The starting design was an antibody Fv modelled against a bacterial ChrR-like cupin domain-containing protein, with its loops draped over the target's strands and a short helical turn.

The target: MADQPFVVNTNTMPWEFIPIPFLNDALPVKTCLQDPDTGMMIWKLRYPAGFRTVEHWHNCAHGMYVLEGHLVTSEGEFGPGSFVWFPEGSVMFHGARSDNDVLMLFITNKPFDIHFTAEEGMPV

The starting Fv: VH: EVQLVQSGAEVKKPGESLKISCKGSGYIFTQYAIGWVRQMPGKGLEWMGIIDLVYNYTRYSPSFQGQVTISADKSITTAYLQWSSLKASDTAMYYCARYSFLLNSGIDHWGQGTLVTVSS VL: DIVMTQTPLSSPVTLGQPASISCRSSQSLVNRYGLTLFYWLQQRPGQPPRLLIYEVSKRASGVPDRFSGSGAGTDFTLKISRVEAEDVGVYYCMQEAQFPYTFGGGTKVEIK

Structure prediction before any mutation:
Amino acid sequence: MADQPFVVNTNTMPWEFIPIPFLNDALPVKTCLQDPDTGMMIWKLRYPAGFRTVEHWHNCAHGMYVLEGHLVTSEGEFGPGSFVWFPEGSVMFHGARSDNDVLMLFITNKPFDIHFTAEEGMPV
Amino acid sequence: EVQLVQSGAEVKKPGESLKISCKGSGYIFTQYAIGWVRQMPGKGLEWMGIIDLVYNYTRYSPSFQGQVTISADKSITTAYLQWSSLKASDTAMYYCARYSFLLNSGIDHWGQGTLVTVSS
Amino acid sequence: DIVMTQTPLSSPVTLGQPASISCRSSQSLVNRYGLTLFYWLQQRPGQPPRLLIYEVSKRASGVPDRFSGSGAGTDFTLKISRVEAEDVGVYYCMQEAQFPYTFGGGTKVEIK
């Protein structure tokens, strides 16, 4: 239950995977928190080298804290220790550099969703 | 508890339209995908397509592309399967299925089914 | 499309005896992270399907330990160590490695 204090050690957790439908592929995640009351989510998320979303927006605000590698976004590239916050409805993309994975915490204030601005990024 | 409740059985004639529903409850509807599966009388399961409410897209099996429309209304947590013109060969049981948020967990819940009978 | 071929089509089994069901995919179901996107479903008479096994060998919640899955690459097996009356039904394999998702043709388990 998320209504009591808890601890997770992500270093000992197995990787889980969320789908990337437009690539017929998946992203590795470790869930730290999924709050059923607010829809807040906290993932330890890995983008493999060369991964890049197309331009999109969310019905939630979200932030990313870089643990390793460099996060590539529409706002620039950011190394370890950087925190990037995108307000609800911001249009953006994220990815990793072509030569390295990026490992980050991914944090939402409300239930996660994704809306692409161009249909060409959608699976057929 | 997670529930997928489908609309009741339908008896139709060829050429009529039909829209059947699948109402999700007990979870955050917009964090999952809903697939539709056909089972013709005495036959196996056929994957028809999926509406992904996280990624906001719909995808169809090639066998069903252009034959049906899959949609959802997020405000009432309901997915739909729709025909503009039914054929006798559409007689089947239709299931909605919730796809796990995690890829490796697969389909984690099924609706009770909607029997559609199309006869002249 | 990935073709899933199940054998046998029917498996009449004496109560308390084992049953074994095979499924072969037309191509590998392993993604680049080493996950095998392969599942077993059970459909009891007059009921919707339910998930039995995910990721080849992992039992879904509430599935008895008499059910076990195994396999690699393209060849997969579901075993029931001691068939009980409640195990009567049709068993389907399924893949999620590639759109369109596809099912095997089904294997009917029945008590003889």

Numbering is sequential along each chain and follows no antibody scheme. Nothing was measured: the structures were predicted, and each effect on binding was a computational judgement of the modelled interface.

The Fv made backbone-to-backbone hydrogen bonds from heavy Leu103 in CDR-H3 to target Phe17, and from heavy Val54 in CDR-H2 to target Ile114. Heavy Tyr55 and Tyr57 lay against target Pro21, while CDR-H1 reached target Gln34 and Pro111. In CDR-L1, light Tyr33 covered target Phe17, Ala26 and Pro28, and light Arg32 formed a salt bridge with target Asp25. Each variant was built on the best design so far, the working design, and compared with it.

The first variant, heavy L102F, probably left the Fv binding just as tightly, going by the prediction. The CDR-H3 leucine had rested on target Glu16, and the larger ring also reached target Phe17, Ile18 and Val29. The extra nonpolar contact brought no clear advantage in this setting, and the starting design stayed.

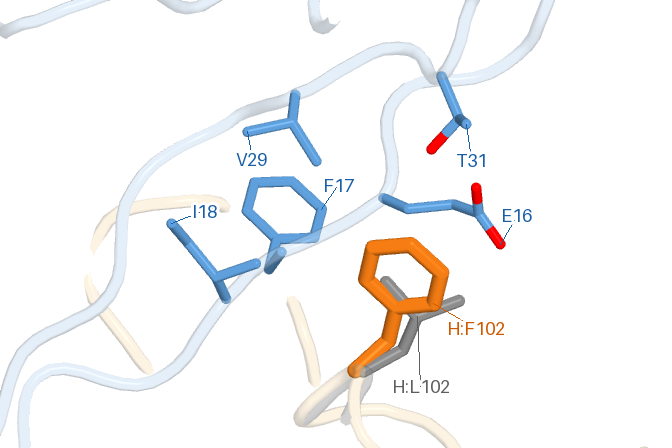
Heavy L102F is shown with the old side chain in gray, the new one in orange, and target Glu16, Phe17, Ile18 and Val29 in blue. Dashes in these pictures mark polar contacts in a single prediction; only those that persist from model to model count as bonds in the text.

With heavy T30V, heavy Y55N and light L35V, the predicted hold on the target was about the same. Heavy Asn55 still met target Pro21 and Ile114, but lacked the tyrosine's contact with target Phe116 and its hydrogen bond to the target Pro19 backbone. Heavy Val30 remained peripheral, and light Val35 sat on target Phe17 as the leucine had. None of these swaps was kept.

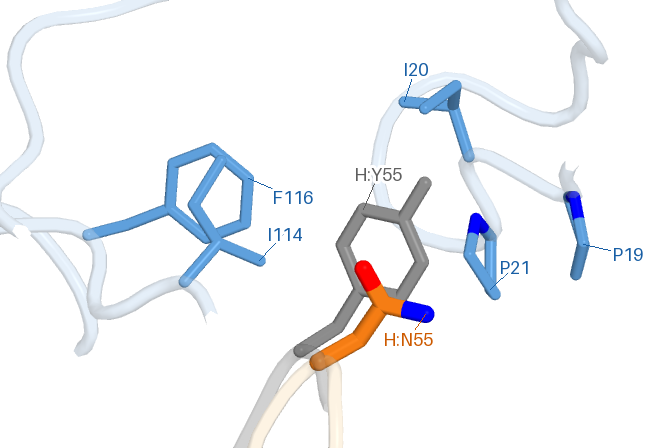
Heavy Y55N is shown beside target Pro19, Pro21, Ile114 and Phe116.

Relative to the working design, heavy Y57F with light F99L made the modelled interaction stronger. Without its hydroxyl, the heavy-chain ring stayed on target Pro21 and Pro123 and picked up Phe22, a fittingly nonpolar neighbour. Light Phe99 in CDR-L3 had found no consistent partner, whereas the leucine settled against target Pro21 and its backbone hydrogen-bonded to target Asn24. Either swap could have improved the fit around the helical turn, and both were carried forward.

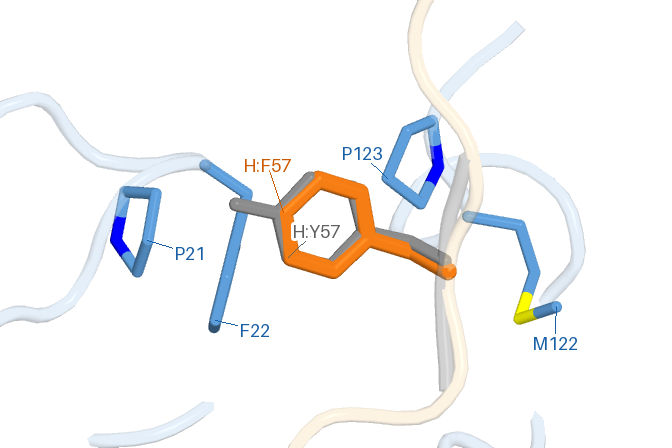
Heavy Y57F is shown with target Pro21, Phe22, Met122 and Pro123.

Heavy L102F was then assessed on this new background, and its computed binding was stronger than that of the working design. The ring extended the leucine's contact with target Glu16 to Ile18 and Val29, although heavy Gln31 lost its hydrogen bond to target Gln34. Covering those aliphatic side chains plausibly helped, but similar contacts had earned nothing earlier, so the benefit seemed to depend on the surrounding interface. Heavy Phe102 was kept.

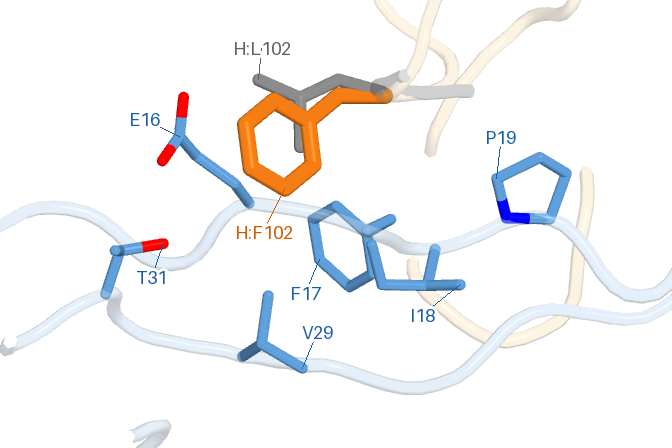
Heavy L102F is shown against target Glu16, Ile18, Pro19 and Val29.

Modelled next was heavy F101R, which appeared to leave binding essentially unaffected. The phenylalanine had leaned on target Ile18 and Trp43, while the arginine hydrogen-bonded to target Gln34. A polar interaction may have roughly repaid the lost hydrophobic ones, and the swap was not adopted.

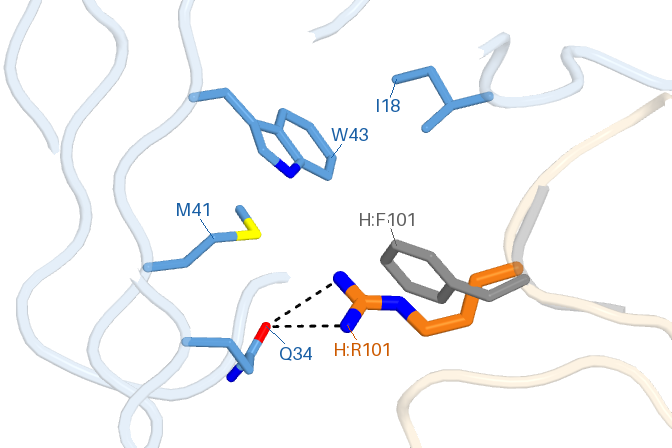
Heavy F101R is shown among target Ile18, Gln34, Met41 and Trp43.

The combination of heavy V54F, heavy F101R and light E96R was a predicted gain for binding. Heavy Phe54 preserved the valine's backbone pairing and spread its side-chain contact from target Phe112 to Asp113 and Ile114. Heavy Arg101 again traded hydrophobic contacts for a bond to target Gln34, and heavy Phe102 gained target Phe17. Light Arg96, replacing a glutamate with no regular contact, only grazed target Pro19. Since heavy F101R alone had been neutral, the gain presumably needed at least one of its companions. All three entered the working design.

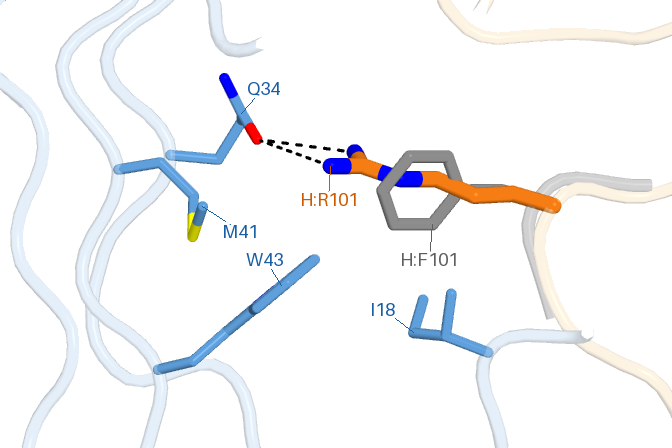
Heavy F101R is drawn with target Ile18, Gln34, Met41 and Trp43 nearby.

Heavy R59N with light R96K probably left the Fv binding less tightly, according to the model. Both arginines had been marginal, the heavy one brushing target Phe22 and Pro123 and the light one target Pro19. The asparagine just reached target Val124, and the lysine made no lasting contact. Heavy Phe54 also slipped off the side-chain contacts with target Asp113 and Ile114, so the cost may have been indirect. The arginines stayed.

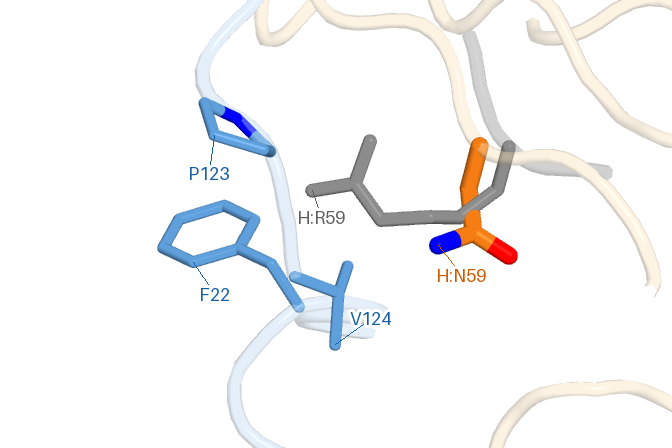
Heavy R59N is shown near target Phe22, Pro123 and Val124.

With light Y33G, the predicted hold on the target loosened drastically. The tyrosine had spanned target Phe17, Ala26 and Pro28 and hydrogen-bonded to the Ala26 backbone; with glycine, the Fv could no longer be placed reliably. Removing the ring would uncover that nonpolar patch and might also make CDR-L1 more flexible. The swap was rejected.

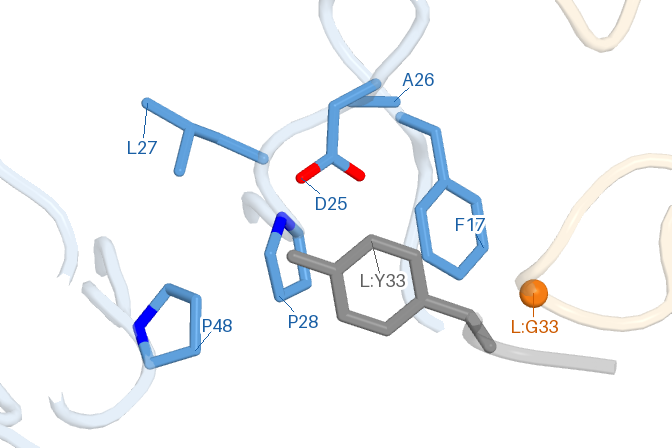
Light Y33G is shown with target Phe17, Ala26, Pro28 and Pro48.

Compared with the working design, light A97Y made the computed interaction neither stronger nor weaker. The tyrosine lay against target Asn24, which the alanine had scarcely reached, but light Leu99 lost its backbone hydrogen bond to that same residue. The changes may have cancelled, and the alanine remained.

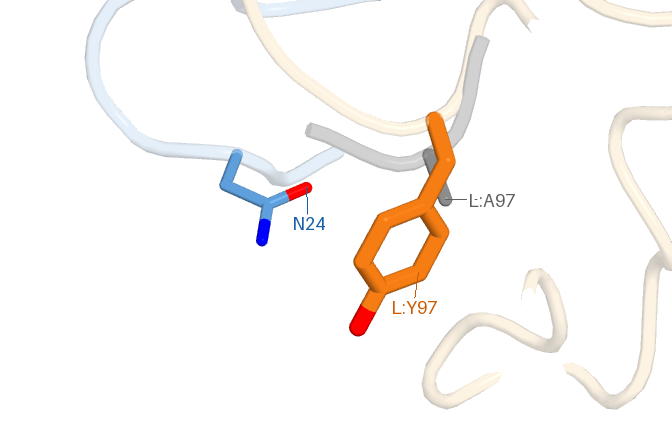
Light A97Y is shown next to target Asn24.

For the heavy T58I variant, predicted binding was on par with the working design. The threonine had no stable contact and the isoleucine merely skimmed target Val124, so the added hydrophobic surface apparently had little to cover. It was not carried forward.

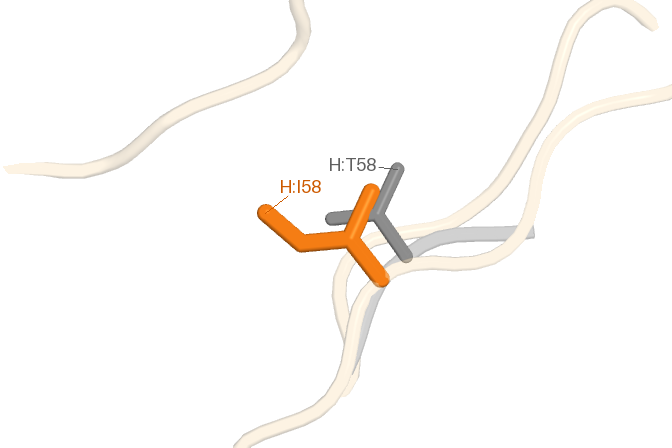
Heavy T58I is shown with no target residue close enough to draw.

Heavy I107D, when modelled, appeared to enhance binding. Neither side chain engaged the target consistently, and the differences lay elsewhere. Heavy Asn104 gained a hydrogen bond to the target Trp15 backbone, heavy Ile28 met target Gln34, and heavy Gln31 recovered its bond to that glutamine. Meanwhile, the heavy Phe54 ring withdrew from target Asp113 and Ile114. The aspartate may have altered how CDR-H3 sat and thereby reseated the Fv. It joined the working design.

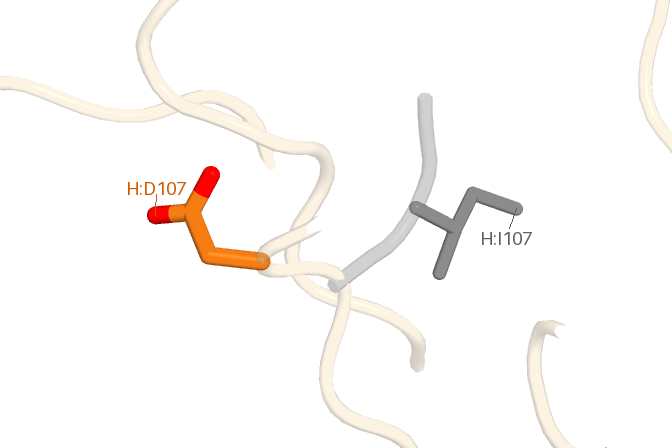
Heavy I107D is shown with the old binder laid onto the new pose and no target residue near enough to draw.

Light R32L together with light Y101F was a loss for predicted binding. Light Arg32 had paired with target Asp25 and rested on Pro48, whereas leucine hardly reached the aspartate and could not complement its charge. Light Phe101 lost the tyrosine's faint touch on target Pro21, and light Gln98 and Leu99 gave up their interactions with target Asn24. The missing salt bridge was a likely cause, though the swaps were not separated. Both were dropped.

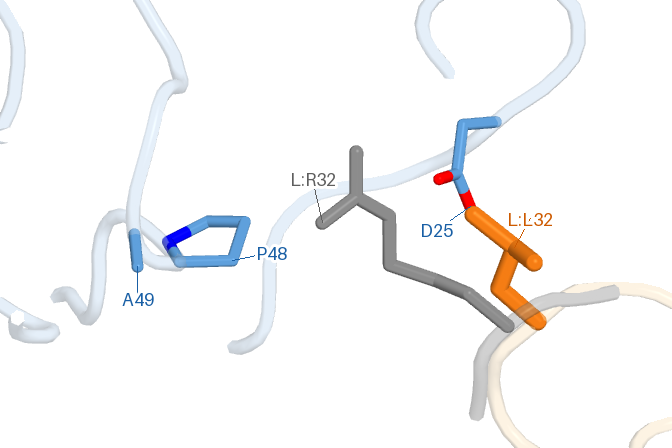
Light R32L is shown facing target Asp25, Pro48 and Ala49.

Heavy Y55N with light Y33W probably left the Fv binding about as tightly, as computed. Heavy Asn55 kept the hydrogen bond to the target Pro19 backbone but surrendered the tyrosine's packing along target Pro19 to Phe22 and on Ile114. Light Trp33 reproduced its predecessor's contacts and added target Pro48. Among other shifts, heavy Arg59 formed a salt bridge with target Glu119 and heavy Phe102 left target Val29. Gains may have masked losses, and the working design was unchanged.

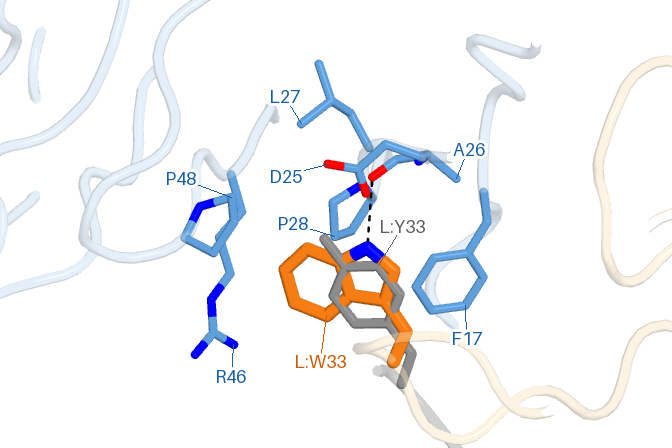
Light Y33W is shown over target Phe17, Ala26, Pro28 and Pro48.

With heavy N104E, the modelled grip on the target loosened. The asparagine had hydrogen-bonded to the backbone of target Trp15 and Phe17. Glutamate kept only the Phe17 bond and brought its negative charge close to target Glu16. Repulsion and the loss of the amide donor could both have contributed, and the asparagine was retained.

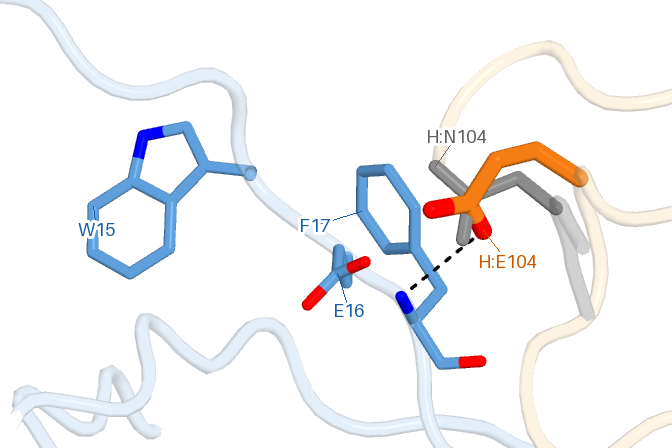
Heavy N104E is shown alongside target Trp15, Glu16 and Phe17.

Against the working design, heavy F54V, heavy F102L and light L99F, all returns to starting residues, made the predicted interaction far weaker. Heavy Val54 kept the same partners as the phenylalanine, but heavy Leu102 lost target Phe17 and Val29, and light Phe99 lost the backbone hydrogen bond to target Asn24. Light Gln98 also left that asparagine, and CDR-H1 disengaged from target Gln34. The contacts pointed more to heavy 102 and light 99, without isolating either. The reversions were discarded.

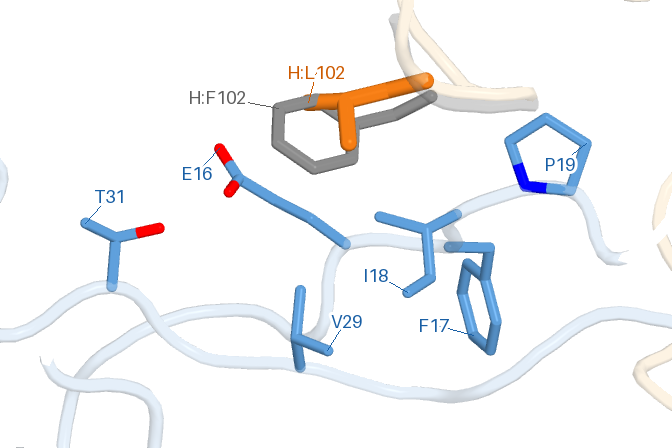
Heavy F102L is shown with target Glu16, Phe17, Ile18 and Val29.

The best design overall carried heavy V54F, Y57F, F101R, L102F and I107D with light E96R and F99L. Its interface was confidently modelled, and it was predicted to bind far better than the start.

Its sequence: VH: EVQLVQSGAEVKKPGESLKISCKGSGYIFTQYAIGWVRQMPGKGLEWMGIIDLFYNFTRYSPSFQGQVTISADKSITTAYLQWSSLKASDTAMYYCARYSRFLNSGDDHWGQGTLVTVSS VL: DIVMTQTPLSSPVTLGQPASISCRSSQSLVNRYGLTLFYWLQQRPGQPPRLLIYEVSKRASGVPDRFSGSGAGTDFTLKISRVEAEDVGVYYCMQRAQLPYTFGGGTKVEIK

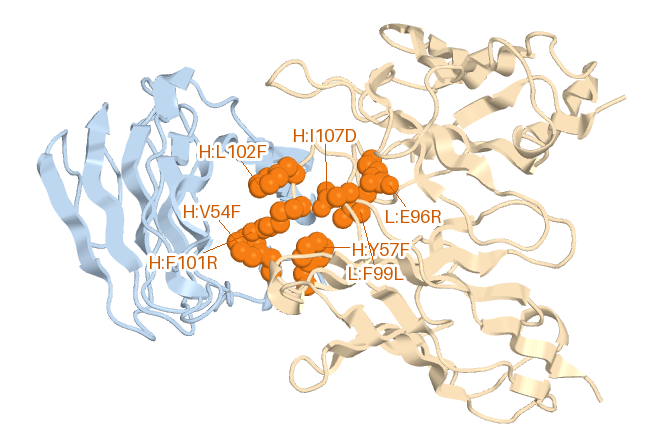
The whole final complex is shown with the target in pale blue, the binder in pale orange, and side chains that differ from the start as orange spheres.

The predictions favored a binder that paired backbones with target Phe17 and Ile114, through heavy 103 and 54, and covered the nonpolar surface nearby. That meant an aromatic at light 33 over target Phe17, Ala26 and Pro28. Around target Pro21 they favored heavy Phe57 and light Leu99 as a pair, and with those present, phenylalanine at heavy 102 against target Ile18 and Val29. Heavy Phe54 had support only in combinations, while heavy 55 and 101 were more forgiving than their contacts suggested.

Among polar residues, they favored a neutral amide at heavy 104, aspartate at heavy 107 despite its lack of direct contact, and probably arginine at light 32 opposite target Asp25. Added bulk at heavy 58 or light 97 bought nothing. The changes to avoid, on these predictions, were stripping the ring from light 33, placing an acid at heavy 104 beside target Glu16, replacing heavy Arg59 and light Arg96 together, and jointly undoing heavy Phe54, heavy Phe102 and light Leu99.